# A minibinder against a cyanobacterial Rpn family protein

The target was an Rpn family recombination-promoting nuclease/putative transposase from Cyanophyceae, possibly a single domain of it. Its site combined helices, strands and loops, with both hydrophobic and polar side chains.

Target sequence: MYDNTCKFLAESFSSDFAAWLLGQPITLTTLSPTELAVEPIRADALILLESDEIVLHIEFQTEPDPSMPFRMLDYRTRAFRRFPDKQMKQVVIYLMHSTSELVQQTIFEIPGTRHEFEVIRL

Starting binder, 69 residues: QLSEKQIRLGLKAQGYLHVYKKKKKKASKATKKDFEKAEKKFKKLIKSLKKKDPEEAEKAYDEFIKAIQ

The two are predicted to dock like this:
């Protein structure tokens, strides 16, 4: 049995996560990453939840990952392709304290492209 | 309903449990009983979150942290 408590909490208490992360305790249901044509490289770190109007994308991280800003853009474009009329909220939650500058990044930016996401450091 | 504070406790505990397991496997010092004790305390915390009892959750969190030190 695989022990992924962050995923369990987010899926079991999704309305409470919505209240925290979206400001409203709306009903959310689990969205499989395969709906976005994504092979889960780190499936235990990834949570997708949805309603008729919004997709909530959460990444749980214990260690900083320099590819995280690009992954947020990647999921954003995939979510737009699949659900062009839904809003999307994206949050990286760092579970452990880190002095790395990487946990401070809230933007993916290259010439011609800028994508913002929220970061929560527990 | 779980509060933001209670959610944060659960998530922080999961982070600590992950690091504890990684460190102990690398060091080859942890026994099976050490891991079972830490996981038992962790499961107690998760149970307290399901009960939505903030004082019990804080106590269980503190006991869990002590178990992984």
């Amino acid at each position: 049995m695989y022990d992924n408590t962050c995923k369990f909490l987010a899926e079991s208490f999704s309305s409470d996560f919505a209240a925290w992360l979206l400001g409203q305790p709306i009903t959310l249901t689990t969205l499989s990453p395969t709906e976005l044509a994504v092979e889960p490289i780190r499936a235990d770190a990834l949570i997708l939840l949805e309603s008729d109007e919004i997709v909530l994308h959460i990444e749980f991280q214990t260690e900083p990952d320099p590819s995280m800003p690009f992954r947020m853009l990647d999921y954003r474009t995939r979510a737009f392709r699949r659900f062009p009329d839904k809003q999307m909220k994206q949050v990286v939650i760092y579970l452990m304290h880190s002095t790395s500058e990487l946990v401070q990044q809230t933007i993916f930016e290259i010439p011609g492209t800028r994508h913002e996401f929220e970061v929560i450091r527990l | 309903q779980l509060s933001e504070k209670q959610i944060r406790l659960g998530l922080k505990a999961q982070g600590y449990l992950h690091v504890y397991k990684k460190k102990k496997k690398k060091a080859s010092k942890a026994t099976k009983k050490d891991f079972e004790k830490a996981e038992k305390k962790f499961k107690k915390l998760i149970k307290s979150l399901k009960k939505k009892d903030p004082e019990e959750a804080e106590k269980a969190y503190d006991e869990f942290i002590k178990a992984i030190q």

All structures and effects on binding described here were computed, not measured. The binder's first helix lay across the site, from target W20 past F17 and F60 to M96, while its second helix met target T5 and F8. Each trial altered the running best, initially the starting binder, and was compared with it. Substitutions always refer to the binder.

## The N-terminal loop and first helix

Trial 1, Q1->R + L2->Y, was strongly disfavored by the calculation. In the binder's opening loop, Q1 had only grazed target D16, while L2 lay against target F13 and D16 and hydrogen-bonded to D16 through its backbone. The variant had no reliable pose. Tyrosine may have been too bulky here, though arginine could also have contributed.

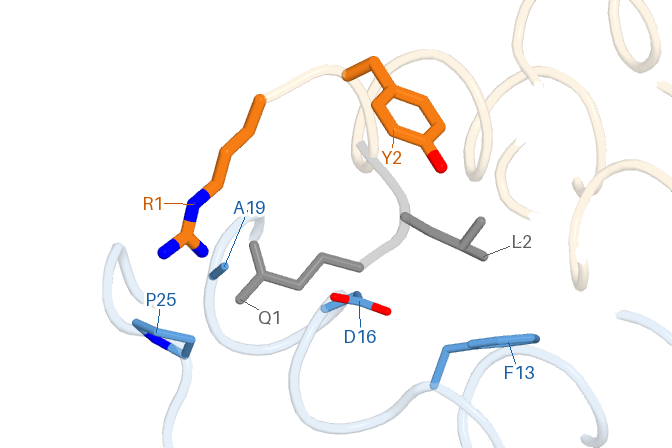
Q1->R + L2->Y laid onto the earlier pose near target F13 and D16, with old side chains gray, new ones orange and target residues blue. Throughout, dashed lines are the polar contacts of just the one model drawn; a bond that most other predictions lack is treated as absent in the text.

In trial 2, L11->V + Y16->F was heavily disfavored. Both sat in helix 1, L11 among target C6, L9, F17, W20, F60, I93 and L122, and Y16 against target M96. No dependable pose emerged. The shorter valine probably underfilled the hydrophobic pocket, although the loss of the tyrosine hydroxyl was not tested separately.

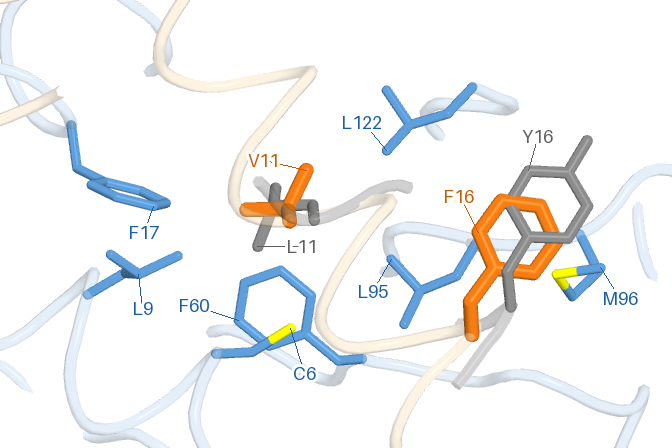
L11->V + Y16->F with target C6, L9, F17, F60, M96 and L122.

The calculation disfavored trial 3, L2->F + R8->K + V19->A + K50->E. Binder K8 still touched target W20 and L122, A19 target M96, and E50 target F8. Binder F2, however, lost the leucine's packing and backbone hydrogen bond, while Y16 left target M96 and I46 left target T5. New contacts from binder L11 to target L95 and binder Q14 to target Y2 apparently did not compensate.

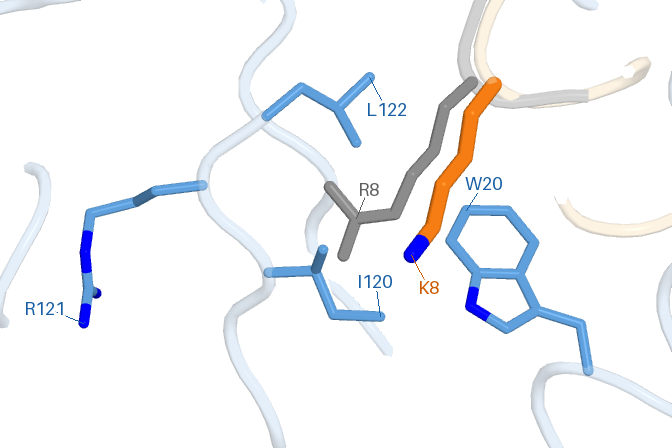
R8->K beside target W20, I120, R121 and L122.

Trial 4 introduced E4->L + K12->E and was sharply disfavored. In helix 1, E4 had both packed against and hydrogen-bonded to target W20, and K12 had rested on target L122. The variant could not be placed with confidence. Leucine cannot accept a hydrogen bond from an indole, and glutamate offers less hydrocarbon than lysine, so either might have been responsible.

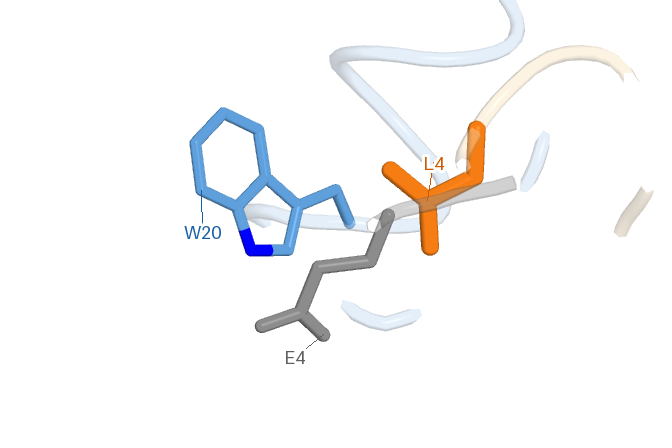
E4->L beside target W20.

## The flanks at target T5 and W20

Trial 5, Q14->E + A57->T, was favored by the calculation and became the running best. In helix 1, E14 kept the glutamine's hydrogen bond to target T5 and its packing on T5 and C6. It also reached target Y2, hydrogen-bonding to the backbone, while binder I46 slipped from T5. Carboxylates accept hydrogen bonds well, and T57 in helix 3 had no lasting target contact, so E14 was the likelier contributor.

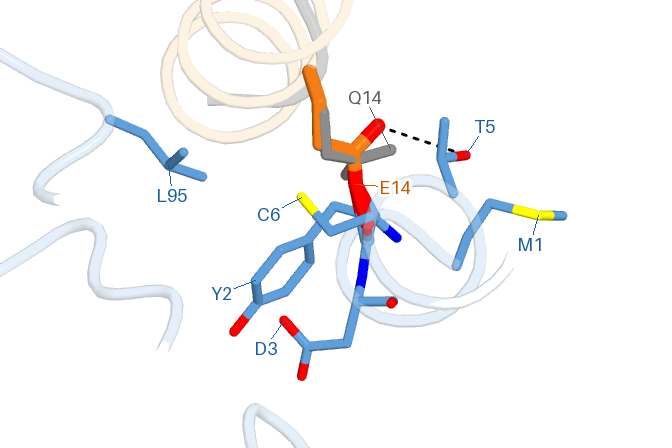
Q14->E among target Y2, T5, C6 and L95.

For Q1->M + R8->H, in trial 6, the result was unfavorable. Binder M1 settled against target D16, and H8 retained the arginine's partners, target W20 and L122, but binder L11 lost target I93. The shorter, stiffer histidine may have shifted the seating of helix 1.

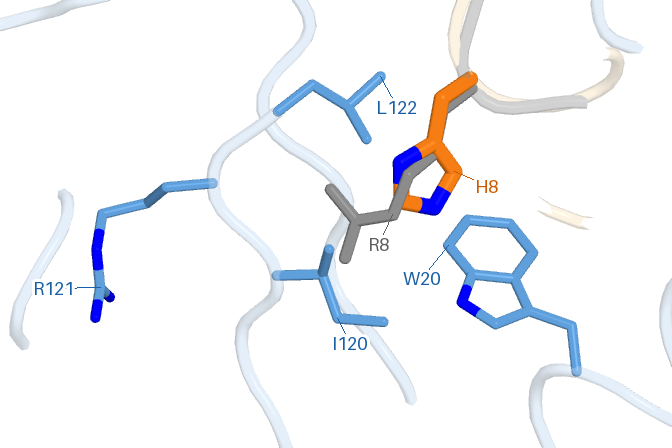
R8->H beside target W20 and L122.

Trial 7 combined L11->Q + V19->Q + F42->Y + I46->M and was strongly disfavored. Binder V19 had covered target M96, while in helix 2 F42 met target T5 and I46 brushed T5 and F8. No credible pose remained. Burying a polar amide in the hydrophobic pocket of L11 was a plausible cause, though not an isolated one.

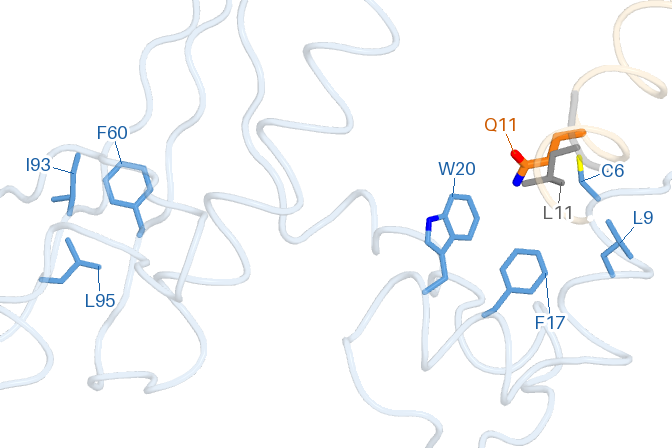
L11->Q among target C6, L9, F17, W20, F60 and I93.

The calculation favored S28->G + F42->Q, making trial 8 the running best. Binder Q42 replaced the ring's packing on target T5 with a hydrogen bond, and binder I46 now lay against target T5 and F8. An amide plausibly suited the threonine hydroxyl better. Loop position 28 made no consistent target contact, but glycine could have acted through the fold.

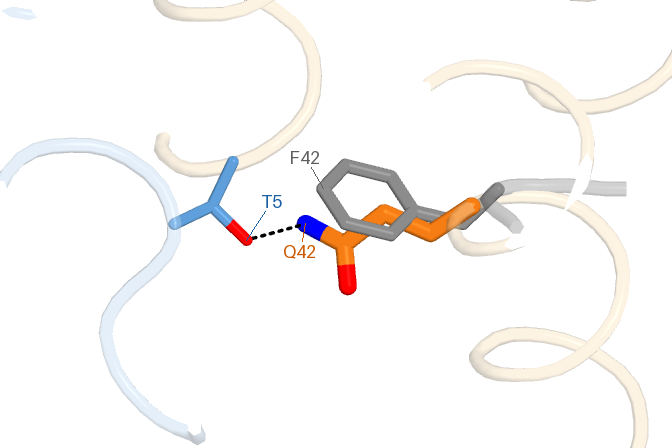
F42->Q beside target T5.

## The loops at target E63 and F13

Trial 9, H18->Y + K43->E, was disfavored. In helix 1, H18 had touched only target T62, whereas Y18 extended to E63 and M96 and hydrogen-bonded to E63. Meanwhile binder Y16 lost target M96, and position 43 in helix 2 gave up a glancing contact with target M1. The added contacts thus brought no net benefit.

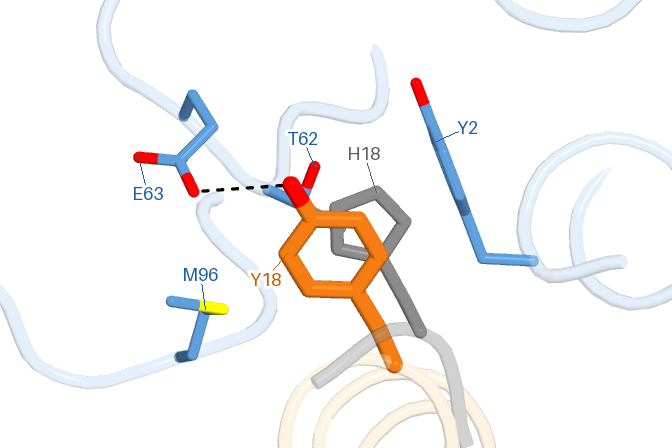
H18->Y with target Y2, T62, E63 and M96.

With H18->Y + D34->E, trial 10 was neither favored nor disfavored, and the running best stayed. Binder Y18 made the same contacts, and Y16 again lost target M96. Position 34 in helix 2 stayed clear of the target. The tyrosine therefore looked like an even trade, suggesting that K43->E had caused the preceding setback.

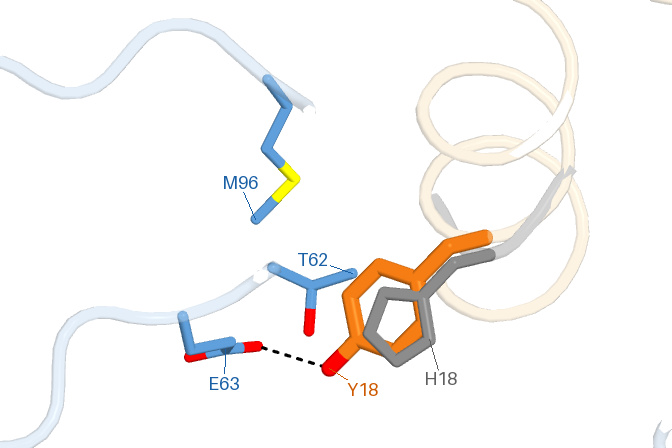
H18->Y with target T62, E63 and M96.

L2->F + Q42->K was disfavored in trial 11. Binder K42 still hydrogen-bonded to target T5, but F2 touched only target F13, losing the backbone bond to D16 as in trial 3. Binder H18 gained target M96, and L49 and K52 gained target F13, while L11 lost target F17 and Y16 lost target M96. The recurring loss at D16 suggested that an aromatic ring displaced the opening loop.

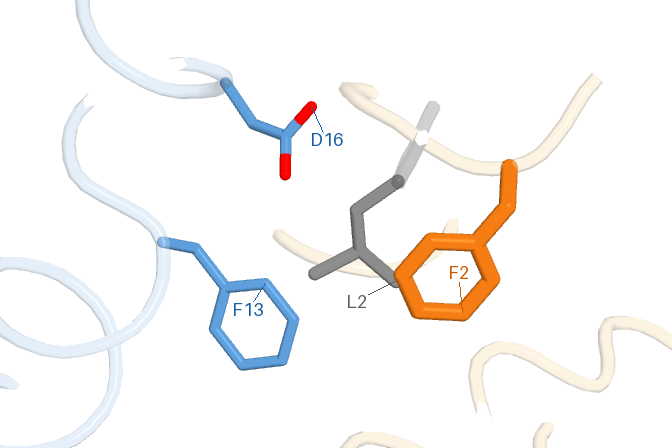
L2->F beside target F13 and D16.

## The hydrophobic pocket and its rim

The calculation strongly disfavored trial 12, L11->E + E14->W. Binder L11 had filled the pocket around target F17 and F60, and E14 had hydrogen-bonded to target T5. The variant's placement was uncertain, plausibly because it would both bury a charge and swap a hydrogen-bond acceptor for a bulky ring.

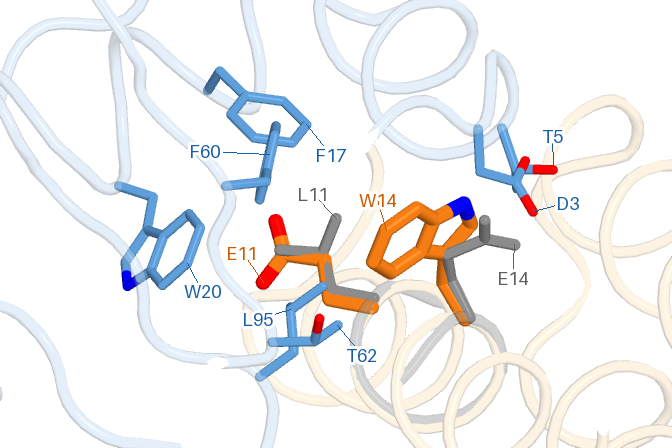
L11->E + E14->W with target T5, F17, W20, F60 and L95.

Trial 13, E4->Q + I7->Q + L11->A + Y16->W, was markedly disfavored. All four lay in helix 1, where I7 had nestled against target D16, F17 and W20. No trustworthy pose was found. Alanine at 11 and glutamine at 7 would strip away much of the hydrophobic face, although the changes facing target W20 and M96 may also have mattered.

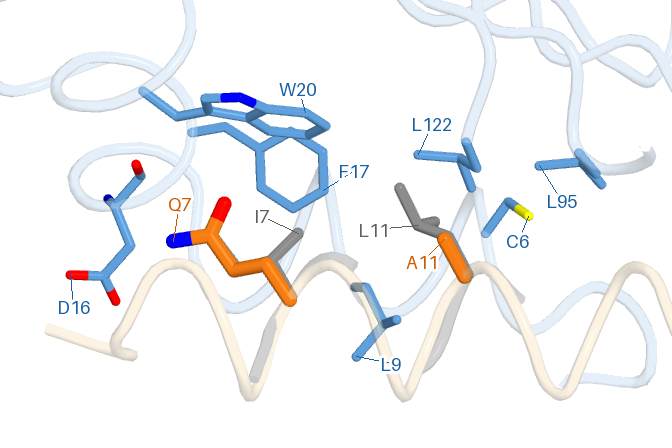
L11->A + I7->Q laid onto the earlier pose near target C6, L9, D16, F17 and W20.

In trial 14, L11->K + Q42->E + I46->L + L49->H was heavily disfavored. Besides altering the pocket residue, it changed helix 2, where Q42 bonded to target T5, I46 covered T5 and F8, and L49 met target L9. The pose became unreliable. A buried lysine charge was presumably costly, but the individual effects could not be separated.

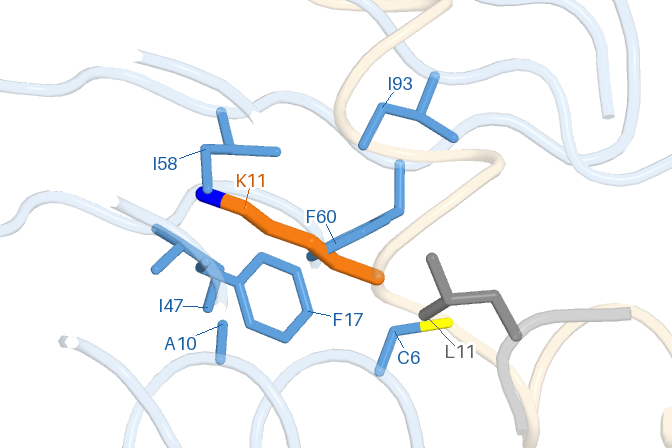
L11->K laid onto the earlier pose near target C6, F17, F60 and I93.

Trial 15, H18->Y + S48->A + K50->V + K52->E, was favored and became the running best. Binder Y18 again bonded to target E63, as Y16 lost target M96. In helix 2, V50 took over the lysine's contact with target F8, I46 gained target Y2, and A48 stayed off the interface. Binder E52, in the following loop, packed against target F13, which lysine had only skimmed. Since the tyrosine had earlier seemed neutral, the gain probably involved the other substitutions, perhaps through better packing on these aromatic rings.

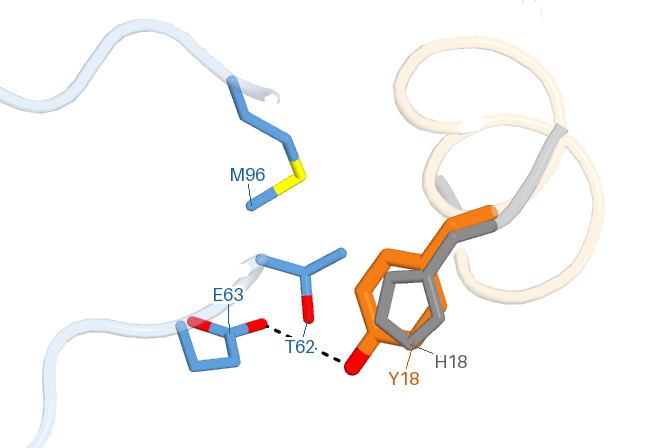
H18->Y beside target T62, E63 and M96.

I7->F + Q42->D, trial 16, was strongly disfavored by the calculation. Binder F7 kept target D16 and F17 but traded W20 for F13, and the shorter D42 no longer reached target T5. Binder L11 also lost target F17 and I93, and E14 lost its bond to T5. The larger ring may have pried helix 1 from its seat while the aspartate weakened the polar flank.

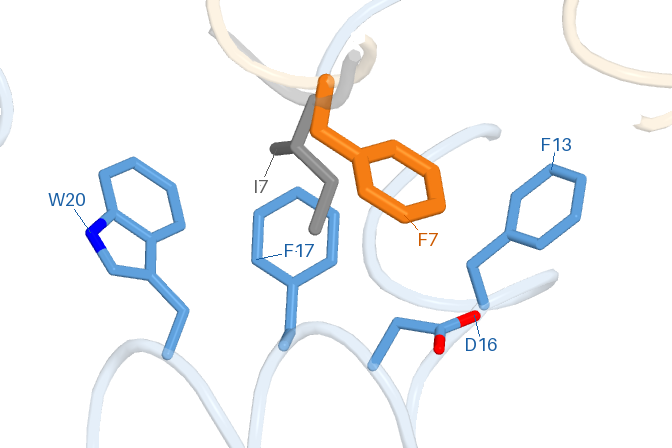
I7->F among target F13, D16, F17 and W20.

## The complete interface

The best design came from trial 15 and carried Q14->E + H18->Y + S28->G + F42->Q + S48->A + K50->V + K52->E + A57->T. The calculation strongly favored it over the start, and its predicted interface was confident.

Final binder: QLSEKQIRLGLKAEGYLYVYKKKKKKAGKATKKDFEKAEKKQKKLIKALVKEDPEETEKAYDEFIKAIQ

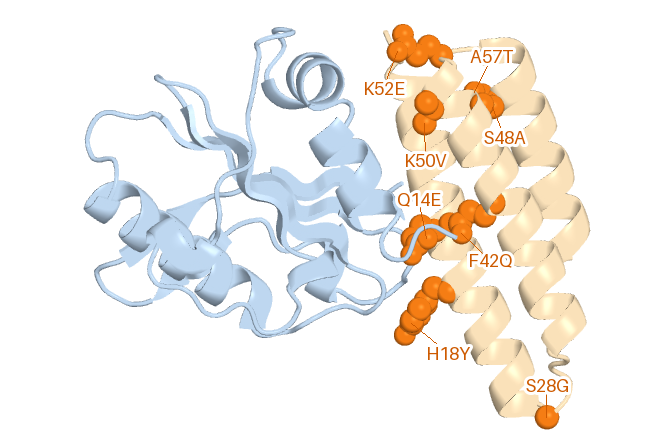
The final complex, with the target pale blue, the binder pale orange and side chains that differ from the start as orange spheres.

The predictions favored an aliphatic center, with binder L11 in the pocket around target F17, F60 and I93, I7 against target F17 and W20, and L2 at target F13 and D16. Every variant with a smaller, polar or charged residue at 11 lost its pose, though none changed that position alone. Variants with aromatics at 2 or 7 were also disfavored.

Around this center, the predictions favored hydrogen-bonding side chains of sufficient reach, with binder E14 and Q42 at target T5 and E4 at target W20. Binder R8 and K12 lay against target L122, K22 formed a salt bridge with target E63, and Y18 was tolerated beside it. Hydrophobic I46, L49 and V50 covered the patch at target F8 and L9, and V19 met target M96. The predictions argued against adding peripheral contacts at the expense of the central packing or the hydrogen bonds to target T5 and D16.